A glycine sits in the middle of a helix on this target, an anti-sigma factor antagonist from Planctomycetota. Having no side chain, it leaves a shallow hollow in the surface, with hydrophobic and charged residues around it and a β-strand running alongside. The binder is a nanobody, numbered sequentially along its chain. All structures and binding effects described here are computed predictions, not measurements.

Target sequence: MGPGASTALVEAVGDIDMQRSADFQRGLMEVLDRRPRQIVVDLSGVAYMDSSGVASLVKLLARVRREKIGLRLAGLTSRVRSVFEITRLDSVFDIFGSAQEALQP

Starting nanobody: EVQLQESGGGLVQAGGSLRLSCAASGSISGYNSLGWYRQAPGKQREVVAVILQGLILYYVDSVKGRFTISRDNAKNTVYLQMNSLKPEDTAVYYCNVAPDLRGIDGEWGKGTLVTVSS

Structure prediction before any mutation:
């Protein structure tokens, strides 16, 4: 049970738009600086996300791939899922219906 | 300089619940990391749950699904609701406000003891 054995749960609250995306990205990077083996990002509290929010998640993906950290997204609302489908990111991320499902081994 | 005072600790049986409160002497809205850390005897202080950038609720793996962090900005107070407590949750719980998750350049409370008996 070393430091890299843990799964970090992140629950995002509120819309992730141009005003908030830098803070969102910064918070995610702070969690990754603790070197978890896996991060689960629960987006069920996010009703809206624009291209800046999507860019934050793409930067997250690039870092977790580089550092061999697991990444799971959960709870995409219908509007957010539509953004992922339009940008074709729904096939790039491991997406789960709920945080509870994403936290299972 | 903000002063932090924890309350709500105590002795509880496994499976029980406790609610920790952290009252700040002034505004905590300027800090990017607000939350709870704990230190068990003989171990390093570890993060438990924090509110980051006002947008992200971060929980360490061992408490996910059992603990909930929240805040009341009007009262300058941060809360930790602890449910389904386990003996391994026994520790001194510290409140922290800081520029980031590391707690560096932040303010710490004096801590409140939580003991979970089997």
């Amino acid at each position: 049970m070393g430091p890299g054995a843990s799964t970090a749960l992140v629950e995002a609250v509120g819309d992730i738009d141009m005003q908030r995306s830098a803070d969102f990205q910064r918070g995610l990077m702070e969690v990754l600086d603790r070197r978890p083996r896996q991060i689960v990002v629960d987006l069920s509290g996010v009703a809206y996300m624009d291209s800046s929010g999507v860019a934050s998640l793409v930067k997250l993906l690039a870092r977790v791939r580089r550092e061999k950290i697991g990444l799971r997204l959960a709870g995409l609302t219908s509007r957010v899922r539509s953004v992922f489908e339009i940008t074709r990111l729904d096939s790039v991320f491991d997406i789960f219906g709920s945080a509870q499902e994403a936290l299972q081994p | 300089e903000v002063q932090l005072q924890e309350s709500g600790g105590g002795l509880v049986q496994a499976g029980g619940s406790l609610r920790l409160s952290c009252a700040a002497s002034g505004s905590i809205s300027g800090y990017n990391s607000l939350g709870w850390y704990r230190q068990a005897p003989g171990k390093q202080r570890e993060v438990v749950a924090v509110i980051l950038q006002g947008l992200i609720l971060y929980y360490v793996d061992s408490v996910k699904g059992r603990f909930t962090i929240s805040r009341d900005n009007a009262k300058n107070t941060v809360y930790l609701q602890m449910n389904s407590l386990k003996p391994e949750d026994t520790a001194v719980y510290y409140c922290n406000v800081a520029p980031d998750l590391r707690g560096i350049d932040g303010e710490w409370g004096k801590g409140t003891l939580v003991t979970v008996s089997s």

That glycine is the target's G27. At the start, the binder's CDR2 loop covers it and pairs, backbone to backbone, with the target strand from L9 to V13, while CDR3 reaches the helix at E30 and R34. Substitutions always refer to the binder, and each round is compared with the working design, the best so far.

## Round 1: Q53W and L55Y

With Q53W and L55Y in CDR2, computed binding goes down. W53 keeps glutamine's contacts, including the hydrogen bond to the target's E30. Y55 gains a hydrogen bond to the target's R20 but gives up leucine's packing against F24, possibly a poor trade. Neither is kept.

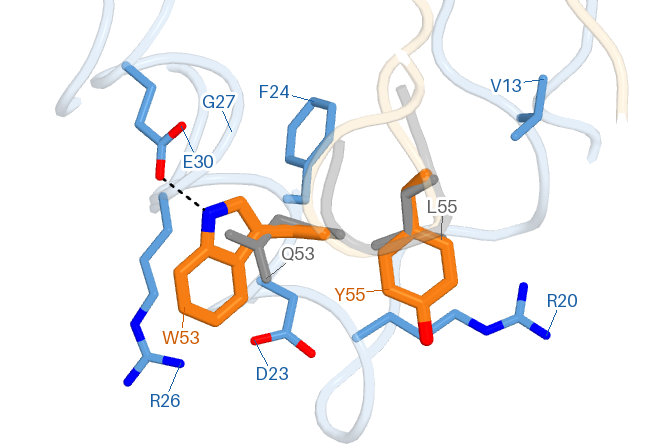
Q53W and L55Y near target R20, F24 and E30, with old side chains gray, new ones orange and target residues blue. Only one of the repeated predictions is pictured each time, with dashes for its possible hydrogen bonds; some don't hold up in repeat predictions, and the text doesn't count them.

## Round 2: Y59H and L101K

Y59H in CDR2 and L101K in CDR3 are predicted to be severely damaging. Y59 made a backbone hydrogen bond to the target's L9 and lay against E11; histidine only grazes T7. K101 still touches the target's E30 but loses leucine's backbone hydrogen bond to it and the contact with R34. Both loops seem to loosen, and the pair is dropped.

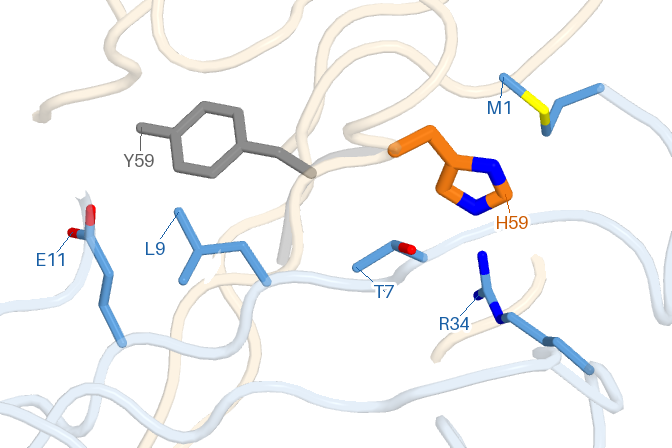
Y59H with target T7, L9 and E11.

## Round 3: I56M and L57F

The CDR2 pair I56M and L57F is predicted to be tolerated, with little net change. Flexible M56 fills isoleucine's hydrophobic pocket, formed by the target's V10, F24, G27 and L28, and also reaches A12. F57 keeps the backbone bond to the target's E11 but packs only against V13, where leucine touched both. The working design stays.

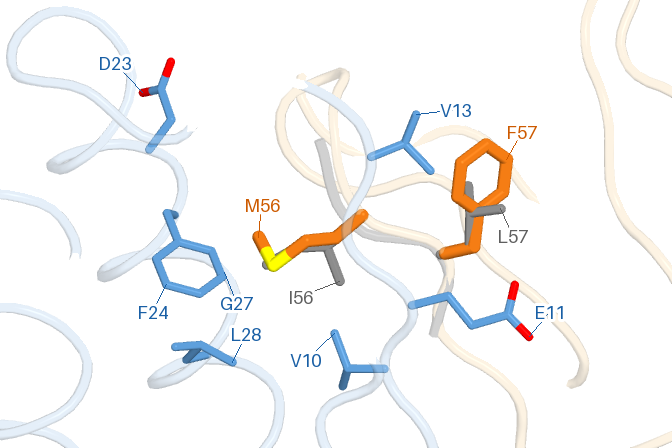
I56M and L57F with target V10, E11, V13 and F24.

## Round 4: G54N and Y58F

Computed binding goes up with G54N and Y58F, both in CDR2. N54, like the glycine, hardly meets the target's V13. F58 keeps tyrosine's contacts with the target's V31 and R34 and adds A8, while the binder's Y59 now packs against L9. Shedding the hydroxyl may suit this largely nonpolar patch, though N54 could contribute too. This becomes the working design.

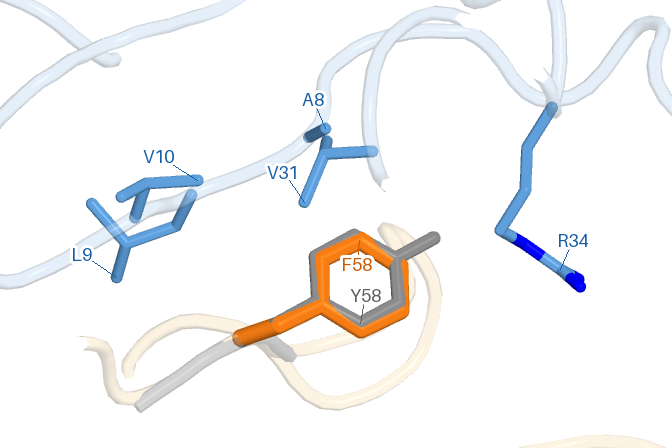
Y58F with target A8, V31 and R34.

## Round 5: L55G and I56L

L55G with I56L is expected to give a much weaker binder. No reliable pose emerges, so there are no new contacts to read. Glycine removes the side chain that lay against the target's R20, D23 and F24, and may leave CDR2 too flexible. The variant is discarded.

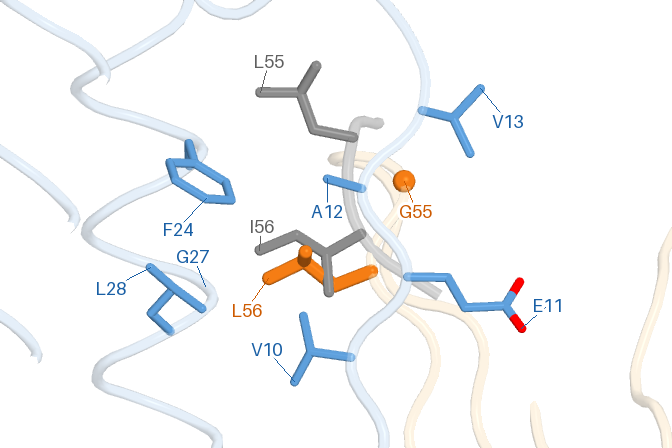
L55G and I56L with target V10, V13, F24 and L28.

## Round 6: L57F and L101K

Together, L57F and L101K are predicted to destabilize the complex greatly. F57 behaves as in round 3, but K101 makes no lasting contact, and the binder's D100 now lies near the target's like-charged E30. Since L57F was tolerated in another pairing, lysine is the likelier culprit. Both are left behind.

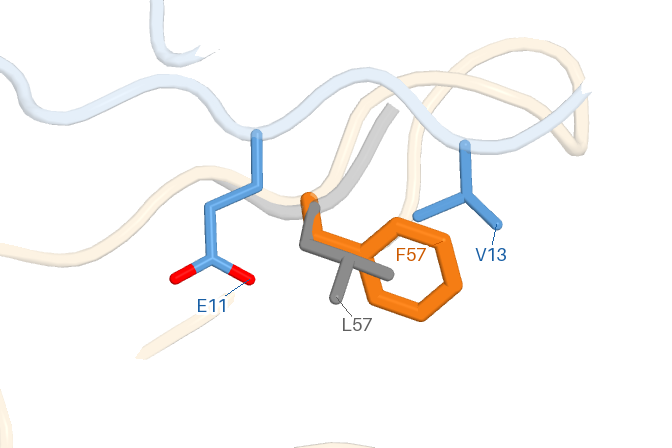
L57F with target E11 and V13.

## Round 7: D100G and L101Y

Computed binding falls sharply with D100G and L101Y in CDR3. Position 100 only skims the target's E30, before and after. Y101 lies against E30, D33 and R34 but lacks leucine's backbone hydrogen bond to E30. Perhaps the bulkier ring or the flexible glycine displaces the loop. The working design is unchanged.

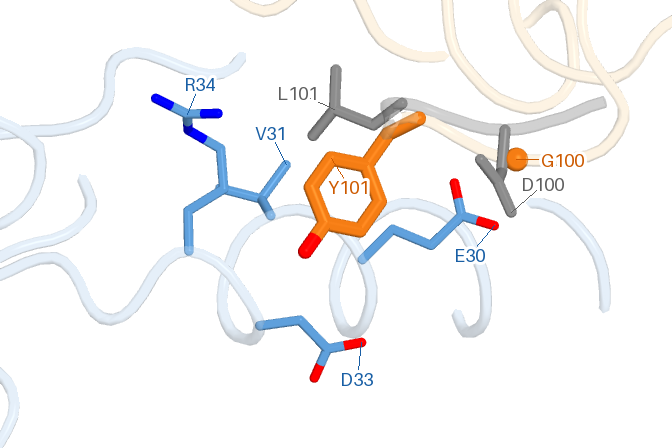
D100G and L101Y with target E30, D33 and R34.

## Round 8: L52V and Y59R

L52V and Y59R, at opposite ends of CDR2, are predicted to be highly damaging. The model cannot place this variant with confidence. L52 had only brushed the target helix, whereas Y59 held L9 and E11, so losing the tyrosine is the more plausible cause. Neither goes forward.

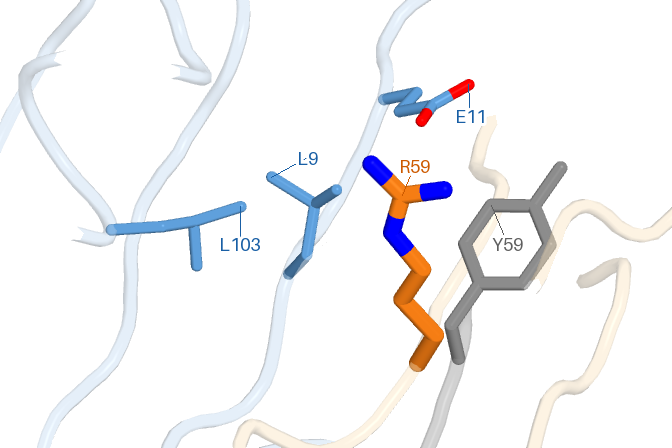
Y59R with target L9, E11 and L103.

## Round 9: I56L and L57P

A far weaker binder is expected from I56L and L57P. Again the pose is uncertain. Proline has no backbone NH and fits poorly in a strand, so it probably disrupts the pairing that L57 made with the target's E11. The pair is rejected.

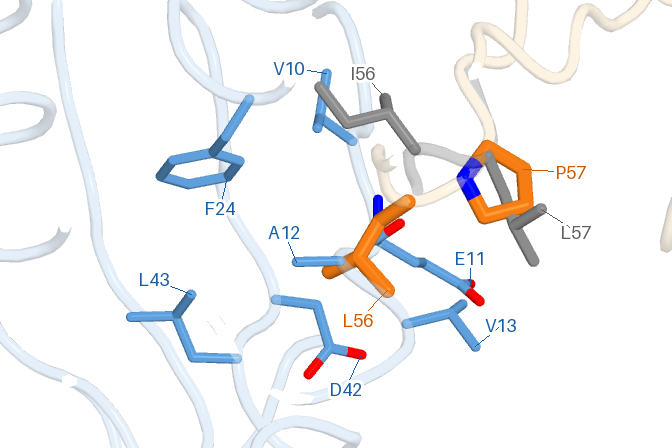
I56L and L57P near target V10, E11 and V13, with the variant laid onto the earlier design's pose.

## Round 10: Q53K and L55G

With Q53K and L55G, computed binding drops steeply. Without a trustworthy pose, we cannot tell whether lysine replaces glutamine's bond to the target's E30. The substitution shared with round 5 is L55G, which points to the glycine. The working design stands.

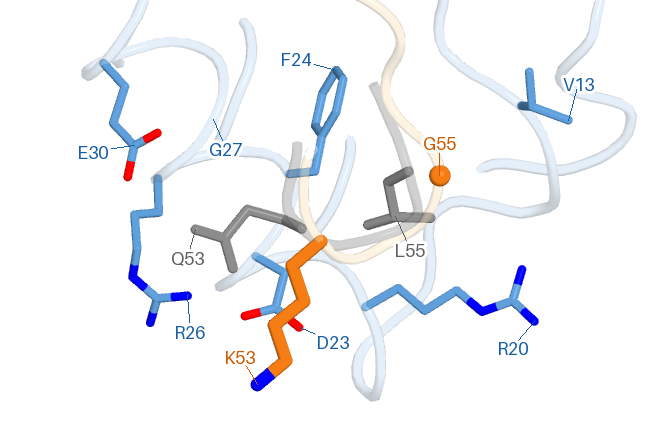
Q53K and L55G with target R20, D23, F24 and E30.

## Round 11: L57I and D100A

L57I and D100A are predicted to destabilize the complex severely. I57 keeps the backbone bond to the target's E11 but loses leucine's packing on E11 and V13, perhaps because it branches closer to the backbone. A100 stays peripheral, yet the binder's Q53 and L101 both lose their hydrogen bonds to E30. Neither substitution is retained.

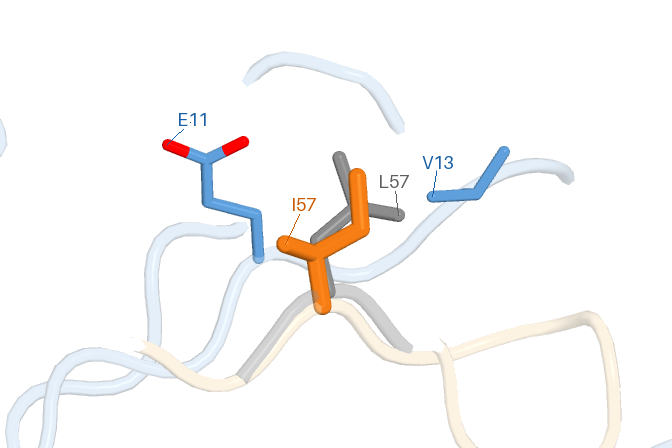
L57I with target E11 and V13.

## Round 12: L52Y and Y59P

Computed binding goes far down with L52Y and Y59P. The binder shifts: Y52 rests on the target's G27, while P59 abandons the backbone bond to L9 and meets R34. The target's V13 now pairs with N54 instead of L55, suggesting that proline has pushed the strands out of register. The variant is set aside.

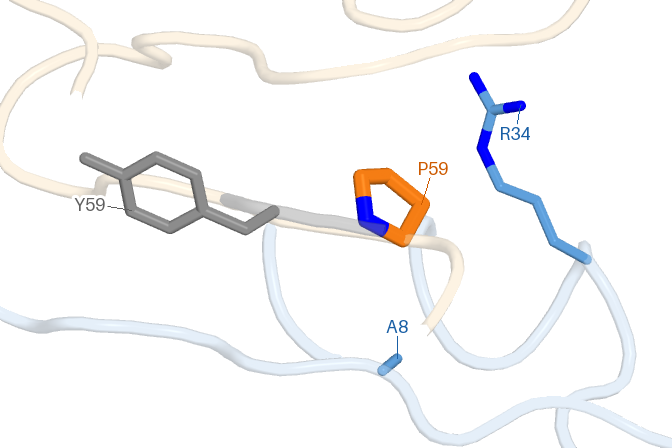
Y59P with target A8 and R34, with the old binder laid onto the new pose.

## Round 13: Q53K and I56L

Q53K and I56L are predicted to be advantageous. K53 turns glutamine's hydrogen bond with the target's E30 into a salt bridge, despite the like-charged R26 nearby. L56 keeps the pocket contacts and adds A12. Either could supply the gain, and their earlier losses now look attributable to their partners, L55G and L57P. Both enter the working design.

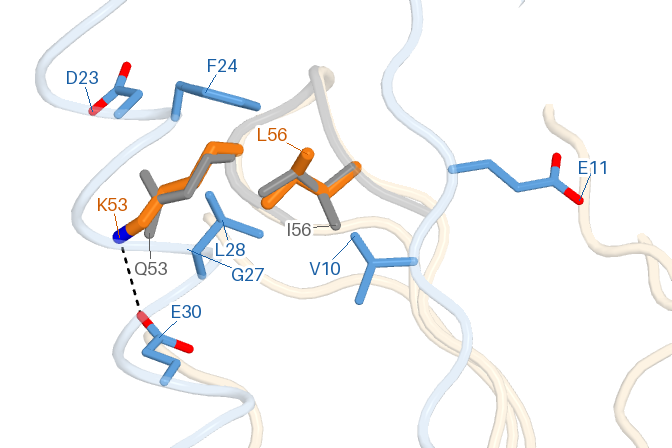
Q53K and I56L with target V10, F24, L28 and E30.

## Round 14: L55I and L57V

L55I with L57V is expected to make a weaker binder. I55 keeps leucine's contacts with the target's I16, R20 and F24 and adds D23. V57 holds its backbone bond but no longer packs against E11 or V13. This echoes L57I and suggests that β-branched residues fit poorly here. The pair is not adopted.

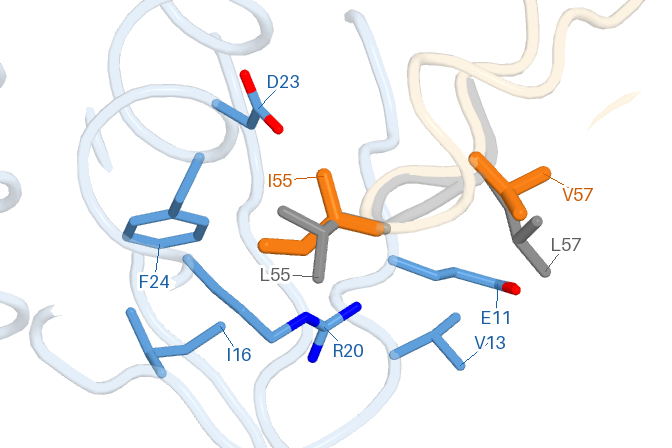
L55I and L57V with target E11, V13, I16 and F24.

## Round 15: K53R and L55D

K53R and L55D leave computed binding about level. R53 forms salt bridges to the target's D23 as well as E30, though it is still near R26. D55 trades packing on I16 and F24 for a salt bridge to R20. Charge pairing may offset the lost hydrophobic contact, and the working design remains.

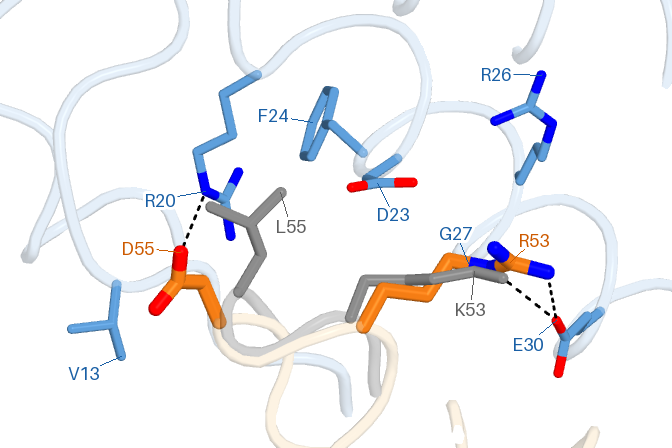
K53R and L55D with target R20, D23, R26 and E30.

## Round 16: L57F and F58L

L57F and F58L are predicted to stabilize the complex. F57 again keeps the backbone bond to the target's E11 and rests on V13. L58 retains A8 and V31, leaves R34 and reaches M1, while the binder's L101 gains a backbone hydrogen bond to R34. The smaller residue at 58 may let CDR3 settle closer, although its effect is not isolated. Both are carried forward.

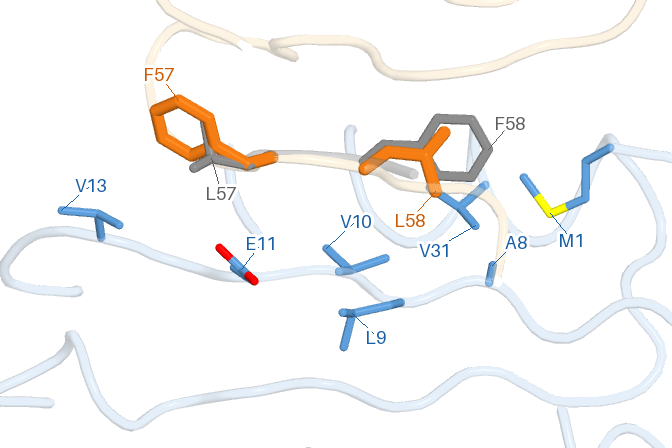
L57F and F58L with target M1, A8, V13 and V31.

## Round 17: L55S and L101F

L55S and L101F are predicted to be very damaging. S55 keeps the backbone bond to the target's V13 but loses all packing against I16, D23 and F24, with no salt bridge to compensate. F101 preserves leucine's packing and adds M1, but loses the backbone bond to R34. Either loss could matter, and neither substitution is kept.

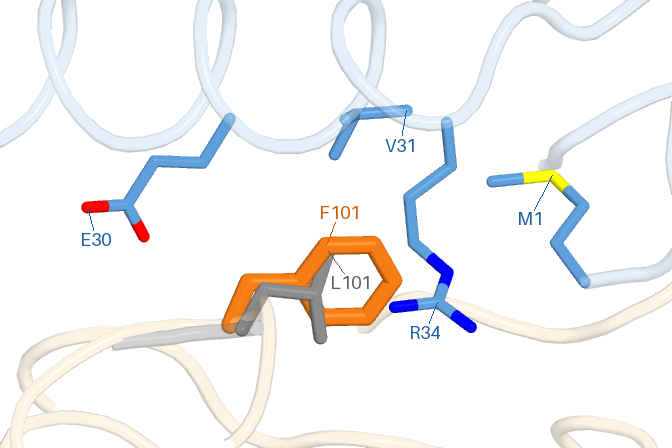
L101F with target M1, E30, V31 and R34.

## The resulting design

The best design is that of round 16, carrying Q53K, G54N, I56L, L57F and Y58L. It has a confidently modelled interface and is expected to be a much stronger binder than the starting nanobody.

Final sequence: EVQLQESGGGLVQAGGSLRLSCAASGSISGYNSLGWYRQAPGKQREVVAVILKNLLFLYVDSVKGRFTISRDNAKNTVYLQMNSLKPEDTAVYYCNVAPDLRGIDGEWGKGTLVTVSS

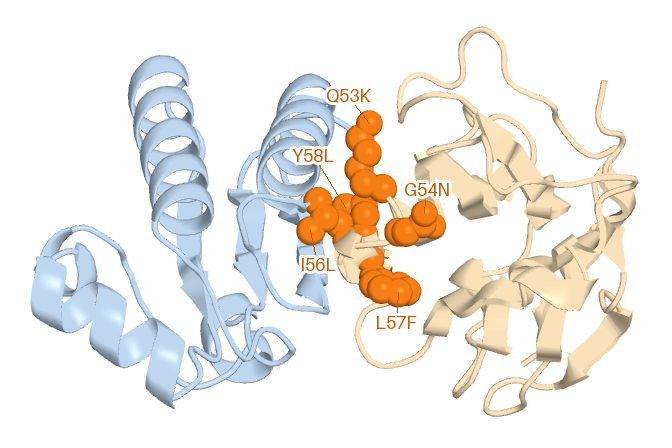
The final complex, with the target pale blue, the binder pale orange and side chains that differ from the start as orange spheres.

## What the target wants

The predictions favor a binder that extends the target's sheet, with the backbones of positions 55, 57 and 59 bonded to the target's V13, E11 and L9. Along that stretch they favor leucine at 55 against the target's F24, leucine at 56 in the pocket beside G27, phenylalanine or leucine at 57 over V13, a nonpolar residue such as leucine at 58 near A8 and V31, and tyrosine at 59. Aspartate at 55 is tolerated alongside R53, where it pairs with the target's R20.

On the helix, they favor a positive side chain at 53 facing the target's E30, and leucine at 101, its backbone bonded to E30 and R34.

The things to avoid are proline in the pairing strand, glycine or serine at 55, β-branched residues at 57, and replacing Y59, D100 or L101. Because substitutions always came in pairs, these preferences are inferences, firmest where a pattern recurs with different partners.